# Fitting a nanobody to a plant dihydroorotate dehydrogenase

How does a binder cover a greasy patch of protein without stranding the polar groups around it? This site on dihydroorotate dehydrogenase from flowering plants (Mesangiospermae) mixes phenylalanine, leucine and methionine with acids, amides and exposed backbone. Burying the nonpolar side chains is favorable, but polar groups that lose water need new partners.

Here we follow a nanobody through a series of variants, each built on and compared with the best design so far, the current lead. All structures are computer predictions, and all outcomes come from scoring their interfaces rather than from measurement.

Target sequence: MASEDGVSKAEEFVYRISTANEWEELQKNGSVFGGELDKSSGFIHLSNLHQVQATLQNFFLNTKVDLYLLQIDAKKLGDGLVYEAMDGANSYPHFYGPSRSFSPLPLNAVTKAEKLSILDGRFKCSLLD

Starting nanobody: QVQLVESGGGLVQAGDSLTLSCAASGRISSTAAMGWFRQHPGKEREFVASIIWNSGRTYYADSVKGRFTISRDDVKNMVYLQMNSLKPEDTAVYYCAALRHYYPPTSPSLYDYWGQGTQVTVSS

Modelled complex:
Amino acid sequence: MASEDGVSKAEEFVYRISTANEWEELQKNGSVFGGELDKSSGFIHLSNLHQVQATLQNFFLNTKVDLYLLQIDAKKLGDGLVYEAMDGANSYPHFYGPSRSFSPLPLNAVTKAEKLSILDGRFKCSLLD
Amino acid sequence: QVQLVESGGGLVQAGDSLTLSCAASGRISSTAAMGWFRQHPGKEREFVASIIWNSGRTYYADSVKGRFTISRDDVKNMVYLQMNSLKPEDTAVYYCAALRHYYPPTSPSLYDYWGQGTQVTVSS
Repeated sequence: MASEDGVSKAEEFVYRISTANEWEELQKNGSVFGGELDKSSGFIHLSNLHQVQATLQNFFLNTKVDLYLLQIDAKKLGDGLVYEAMDGANSYPHFYGPSRSFSPLPLNAVTKAEKLSILDGRFKCSLLD
Repeated sequence: QVQLVESGGGLVQAGDSLTLSCAASGRISSTAAMGWFRQHPGKEREFVASIIWNSGRTYYADSVKGRFTISRDDVKNMVYLQMNSLKPEDTAVYYCAALRHYYPPTSPSLYDYWGQGTQVTVSS
């Protein structure tokens, strides 16, 4: 049987930048709807690995709460994982439920969770090395 | 759903100051960033300034740094652009825009909601 591993290694995982509270809720409840931006958008915002540092720098640099980087198995998100293209240069992974409904991100898709640290204005954890 | 309405444009002389305002309907806190963009005649929209809603971090185009300041009023759901030391080159239609994704906050093509624009004309 031919494997479906022909999908790019860059697409095996997607990433969620979570507050400590969001990560705690995900662990307690088995799923999480994310924050106000996700709820108002109607989908869970995710990142490819190469997008994570820029997103952290642009949107999270002055955050006063602890942050975690969650590594997520793209296969576990299935058809809910949709890449939406921007400028023709980049696409960003978004997680939807059936028929573009709003569904929570499942804990069983998370493969690693690492606390982010800040050193001299740069975010660090082993997933970003 | 966010609706954006700009105001404060007009005709001024070089060296003058002007403040643009952007009134948002709906919950502006549900945006990742708010931005000001401008469009010169016959040109594409270009980035002027943006502000990350939650953190207050600001970004500026090189051409306006030191002269323009973006700010916000969370209570009134307003975003402002203070423009000092205006030059004829600043003549453009200025647009307020909202970004509802974690995309780069300096790219006009990535913003989801746009106001109608307000004309700023700077005579020499």

Numbering runs sequentially along each chain, without an antibody scheme. Initially, the nanobody's CDR1 loop meets target E36, L37, S40 and F59, while CDR2 lies against target Q57, N58 and F59. CDR3 reaches from target L37 across to M86 and Y92.

## T31E/A33S

What happens when CDR1 becomes more polar? T31E/A33S is inferior to the starting design by the score. Binder T31 and A33 only graze target L37 and F59, respectively, and the variant cannot be placed reliably. Polar groups may suit those oily neighbors poorly, though neither substitution can be singled out.

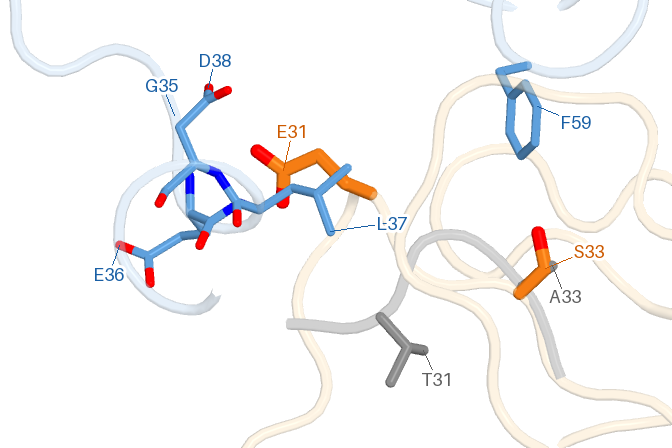
T31E/A33S laid onto the earlier pose, with old side chains gray, new ones orange, and target residues, including L37 and F59, blue. The close-ups each come from a single predicted structure, whose polar contacts are dashed; the text goes by what most predictions agree on, which may be fewer bonds.

## P105Q

Can glutamine stand in for a CDR3 proline? P105Q is expected to reduce affinity. The proline rests against target N58, while the variant has no dependable pose. Proline restricts the backbone, so it may help hold this loop in shape.

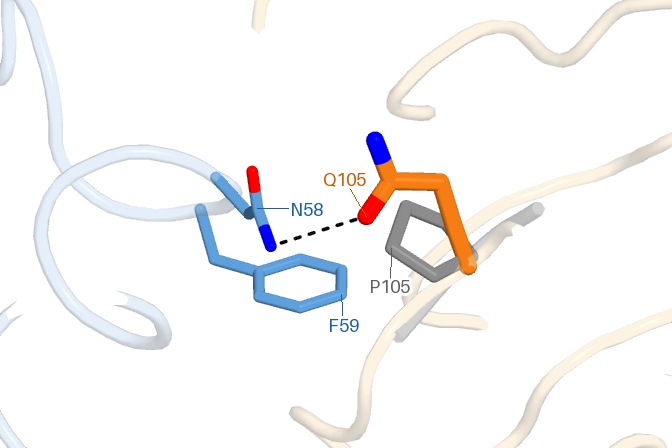
P105Q beside target N58 and F59.

## L99Q

How does an amide compare with a similarly sized hydrocarbon? By the score, L99Q is inferior. Leucine sits against target F59, which glutamine hardly reaches, suggesting that the ring prefers a nonpolar neighbor. Binder S109 gains contact with target D87, but the salt bridge to target E36 and backbone hydrogen bonds to S40 and S41 are lost.

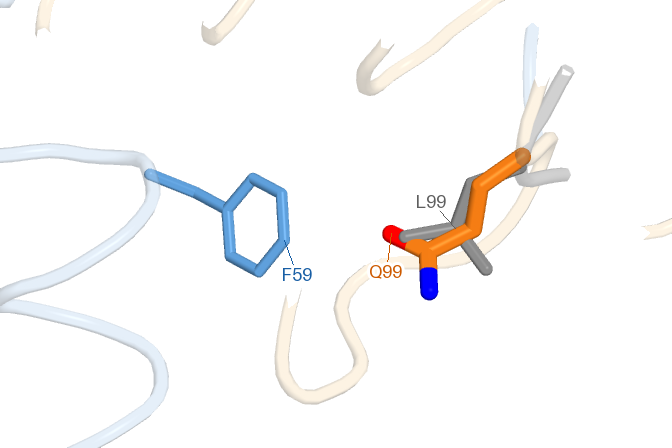
L99Q beside target F59.

## R27N/T31V/S107T

What comes of changing CDR1 and CDR3 together? R27N/T31V/S107T is superior by the score and becomes the current lead. Binder position 27 gives up its salt bridge with target E36, V31 makes no lasting contact, and T107 just brushes target D87.

The gains lie elsewhere: binder P104 meets target Y92, and binder S109 hydrogen-bonds to the backbone of target M86. Some contacts with target S40, S41 and F59 disappear. A resettling of CDR3 may explain the benefit, but no single substitution can claim it.

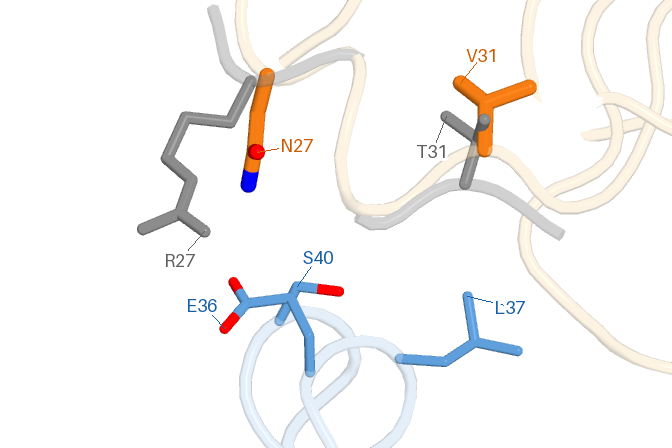
R27N and T31V near target E36, L37 and S40.

## S29L/L99F

What do larger hydrophobic side chains do? S29L/L99F is expected to enhance affinity, and both substitutions are carried forward. Binder L29 lies against target E36, which serine only skimmed, whereas F99 lacks even leucine's light touch on target F59.

Binder N27 now hydrogen-bonds to target E36, and binder N54 to the backbone of target F59, while binder R57 and Y59 lose hydrogen bonds. A closer fit around target E36 plausibly contributes, although the substitutions cannot be separated.

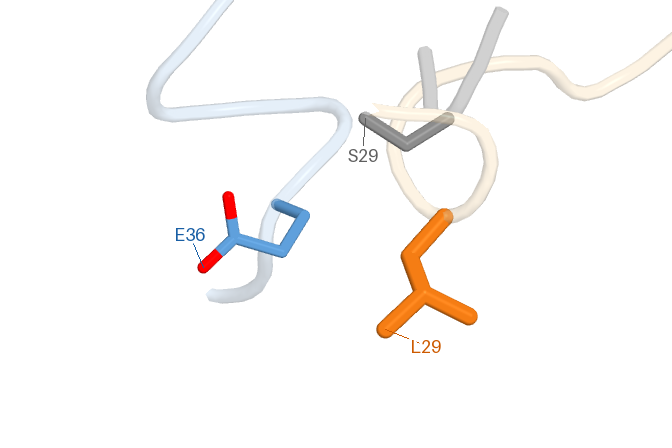
S29L beside target E36.

## Y103P

Can proline replace a CDR3 tyrosine? Y103P is far inferior to the current lead by the score. The tyrosine nestles against target M86 and Y92 and hydrogen-bonds to H94; with proline, no reliable pose emerges. Losing the aromatic ring and constraining the backbone could both matter.

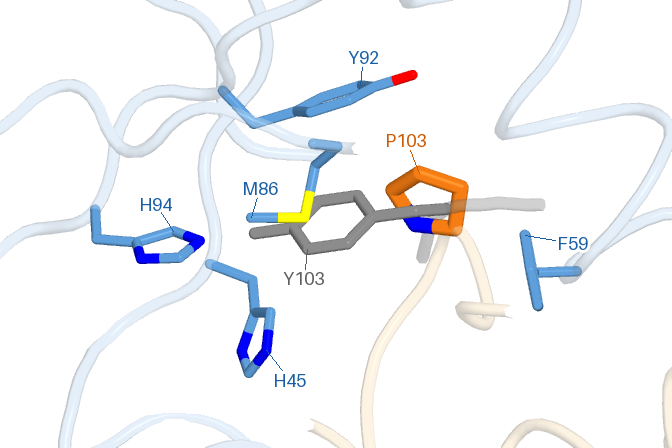
Y103P laid onto the earlier pose, near target M86, Y92 and H94.

## T106S

How much does a methyl group matter? T106S is expected to reduce affinity sharply. Neither threonine nor serine holds steady contact with the target, and binder L110 even gains packing against target D87. The contacts do not explain this result.

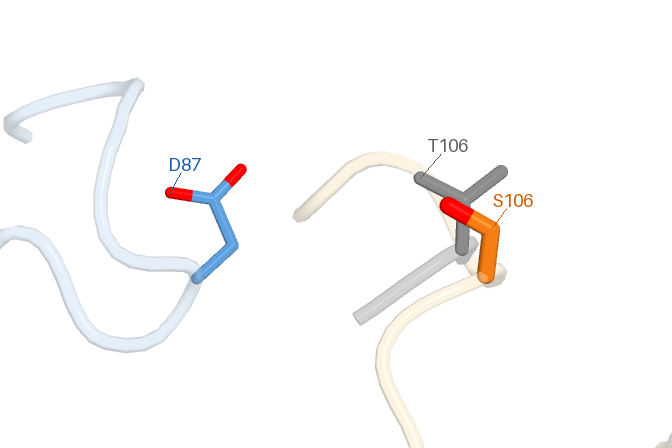
T106S near target D87.

## N54K/S55G/L110E

What if charges and a glycine arrive together? The score rates N54K/S55G/L110E far inferior. In the current lead, binder N54 hydrogen-bonds to target T63 and the backbone of F59, L61 and N62. Binder S55 bonds to the backbone of target N58, and binder L110 leans on target M86. The variant has no trustworthy pose, perhaps because it disturbs both polar and nonpolar contacts.

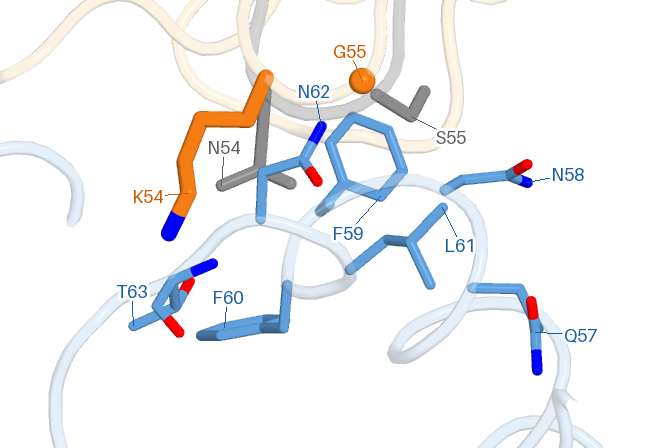
N54K and S55G laid onto the earlier pose, along target Q57 through T63.

## N54S/Y102P

How does the nanobody respond to smaller residues in CDR2 and CDR3? A large reduction in affinity is expected for N54S/Y102P. Binder Y102 normally fits among target L37, H45, T55, F59 and F60, and the variant's placement is uncertain. Proline probably cannot fill that space, and serine may fall short of asparagine's partners.

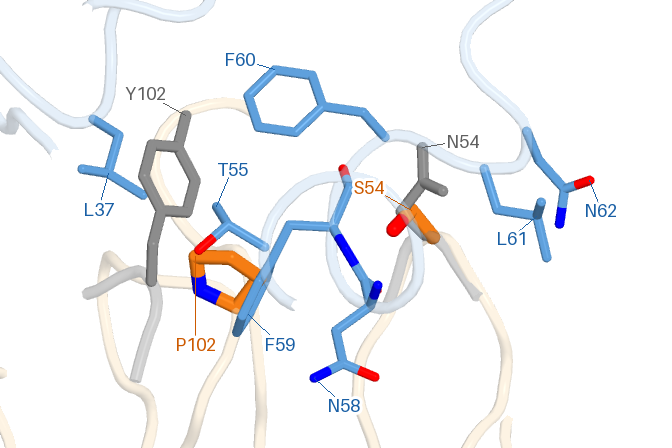
N54S/Y102P laid onto the earlier pose, near target L37, T55, F59 and N62.

## N54I/Y102W

And with bulky, hydrophobic residues at the same positions? N54I/Y102W is also far inferior by the score. No convincing pose is found. Isoleucine cannot reproduce asparagine's side-chain hydrogen bonds, and tryptophan may crowd the tyrosine's niche; either could be responsible.

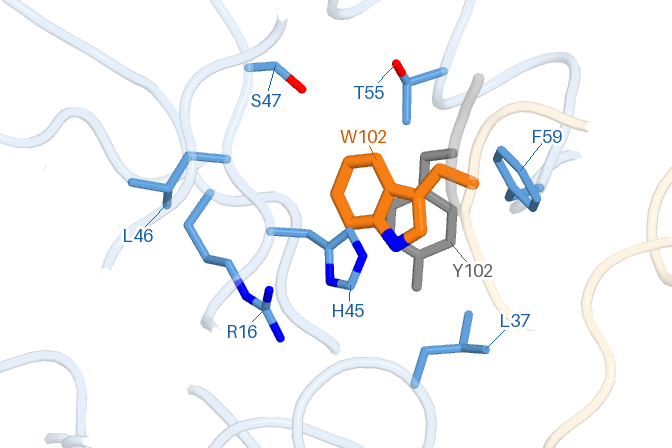
Y102W among target L37, H45, T55 and F59.

## S55L

Can leucine take over from a CDR2 serine? S55L is expected to reduce affinity greatly. Serine tucks against target N58 and bonds to its backbone, while the variant lacks a well-defined pose. This spot seems to suit a small, polar residue.

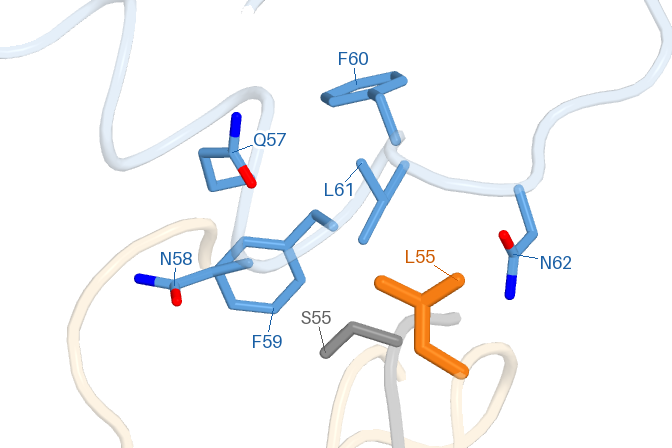
S55L near target N58, F59 and L61.

## N27R

What happens if arginine returns to CDR1? N27R comes out inferior by the score. It exchanges a hydrogen bond with target E36 for a salt bridge. Pairing charges is not automatically a gain: the cost of stripping away water and immobilizing a long side chain may outweigh the attraction.

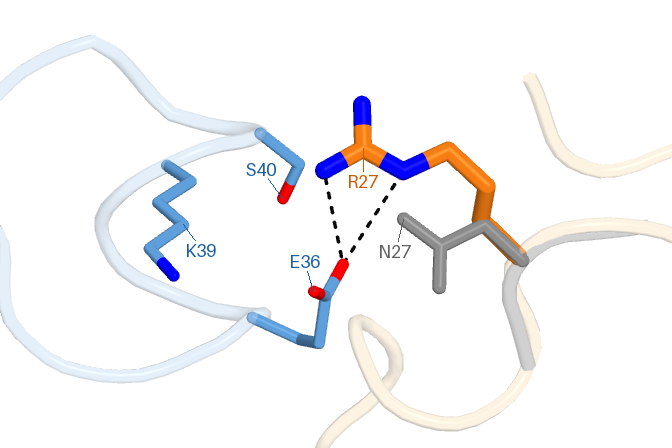
N27R near target E36, K39 and S40.

## Y59M/Y103F

What follows from making two tyrosine positions less polar? Y59M/Y103F is expected to reduce affinity substantially. Binder F103 keeps packing against target Y92 but loses tyrosine's contact with M86 and hydrogen bond to H94. Binder position 59 loses only a faint touch on target N58. This points toward position 103, without isolating it.

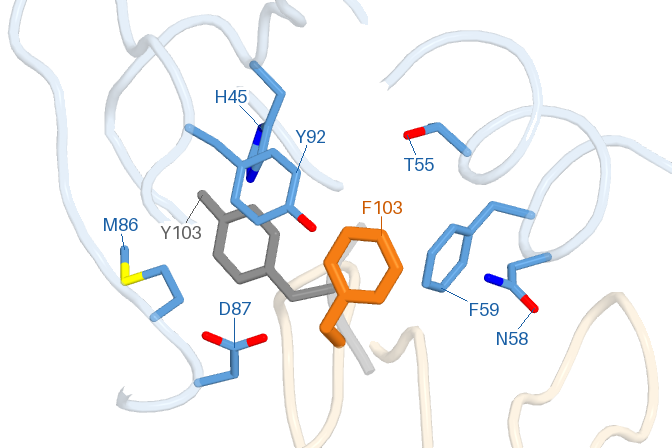
Y103F near target M86, D87 and Y92.

## N27E/Y59N/L110W

How does a substitution in every CDR play out? By the score, N27E/Y59N/L110W is far inferior. The replaced residues contact target E36, N58 (lightly) and M86, respectively, and the variant cannot be positioned with confidence. Repulsion between binder E27 and target E36 is one possible cause, and crowding by tryptophan is another.

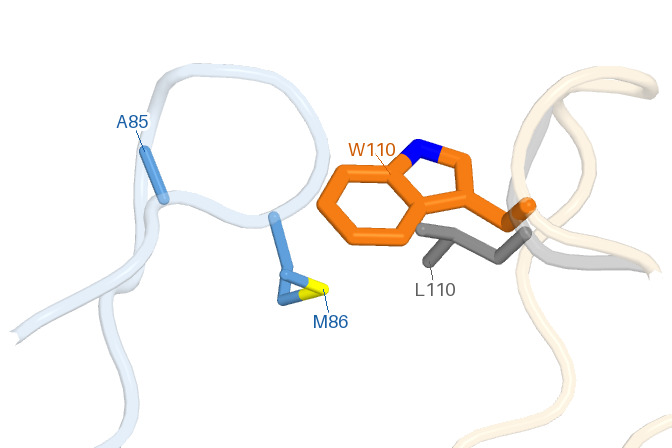
L110W laid onto the earlier pose, beside target A85 and M86.

## A33G

What does trimming alanine to glycine do? A33G is expected to enhance affinity greatly, and this variant becomes the current lead. Neither residue makes steady contact with the target, yet other positions engage. Binder A32 packs against target L37, binder F99 meets target F59, and the backbone of binder S30 bonds to target S40, although binder R100 loses a hydrogen bond there.

The effect appears indirect. Removing the methyl group may give the loops room or freedom to settle.

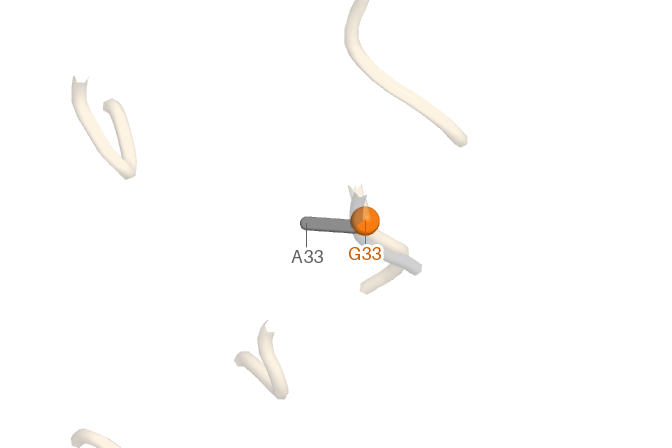
A33G, with no target residue close enough to be drawn.

## F99L/P104H/T107L

What does a broader change to CDR3 bring? F99L/P104H/T107L proves far inferior by the score. In the current lead, binder F99 contacts target F59, binder P104 skims target F59 and D87, and binder T107 hydrogen-bonds to D87. No reliable pose remains, possibly reflecting the lost aromatic ring, proline rigidity or hydroxyl.

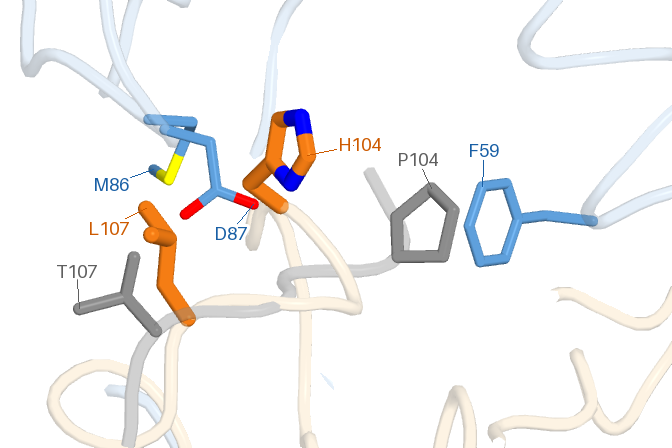
P104H and T107L laid onto the earlier pose, near target F59, M86 and D87.

## N54W/S55L/Y102V

Can bulk shift from CDR3 to CDR2? N54W/S55L/Y102V is expected to reduce affinity steeply. The variant's position on the target is unresolved. It removes the polar side chains facing the backbone of target N58 through N62, along with the ring beside target H45. S55L alone was already costly in an earlier lead and probably contributes.

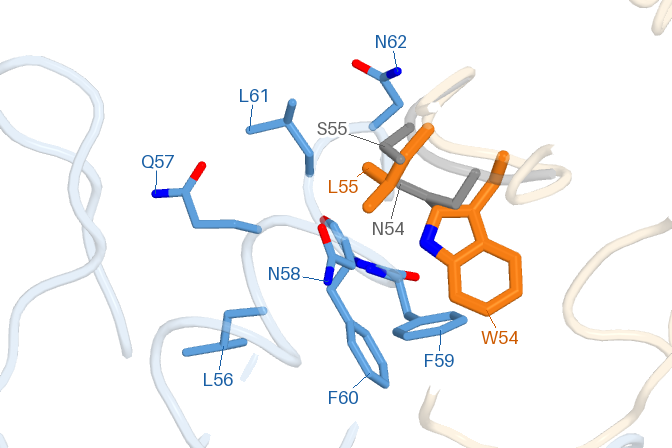
N54W and S55L laid onto the earlier pose, along target L56 through N62.

## Y102I/Y103V/Y113L

Can branched hydrocarbons do the work of tyrosines? The score marks Y102I/Y103V/Y113L as far inferior. Binder I102 retains target H45, T55 and F59 but loses L37 and F60. Binder V103 keeps target M86 and Y92 but loses D87, and binder position 113 no longer grazes target S40. Binder N54 also sheds contacts, while binder Y59 gains a hydrogen bond to target N58. Hydrophobicity without tyrosine's size and shape seems insufficient.

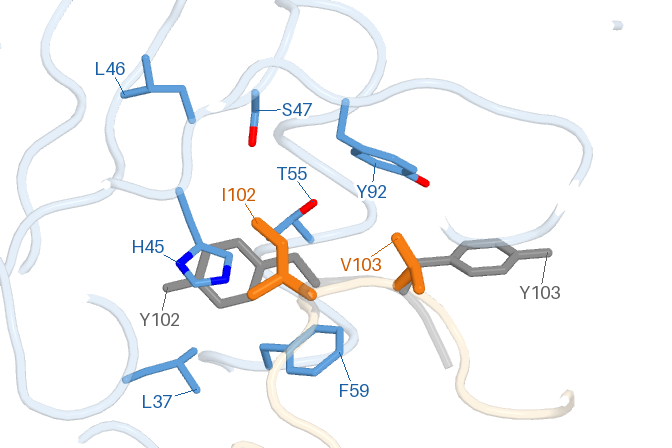
Y102I and Y103V near target L37, H45, T55, F59 and Y92.

## What this target wants from a binder

The best design overall carries R27N/S29L/T31V/A33G/L99F/S107T. It is far superior to the start by the score, and its interface is predicted with confidence.

Final nanobody: QVQLVESGGGLVQAGDSLTLSCAASGNILSVAGMGWFRQHPGKEREFVASIIWNSGRTYYADSVKGRFTISRDDVKNMVYLQMNSLKPEDTAVYYCAAFRHYYPPTTPSLYDYWGQGTQVTVSS

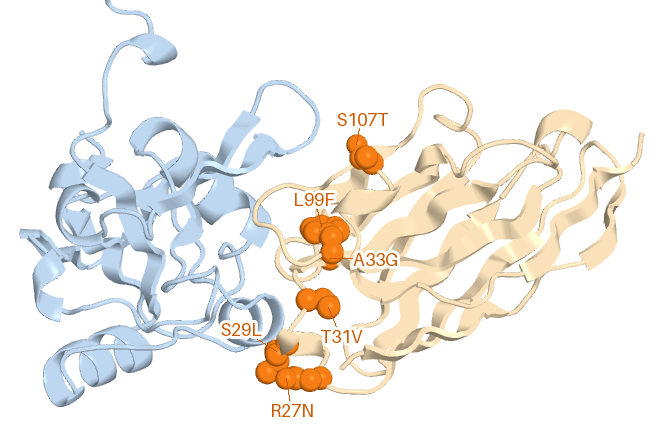
The whole final complex, with the target pale blue, the binder pale orange, and side chains that differ from the start as orange spheres.

The predictions favor an aromatic center. Binder Y102 fills the space among target L37, H45, T55, F59 and F60, binder Y103 covers target M86, D87 and Y92, and binder F99 meets target F59. Nearby, binder leucines 29 and 110 rest on target E36 and M86.

Around that center, they favor compact, neutral hydrogen-bonding residues: binder N54 and S55 along the target backbone from N58 to N62, binder N27 at target E36, and binder T106 and T107 at target D87. Glycine is preferred at binder position 33, apparently for its effect on other residues. Binder N54 and Y102 change only in combinations, so their individual importance is inferred largely from their contacts.

The choices to avoid in the binder, by these predictions, are arginine at 27, leucine at 55, glutamine at 99, proline at 103, and replacing P105 with glutamine or T106 with serine. Combinations that give up N54 or the central tyrosines are consistently disfavored.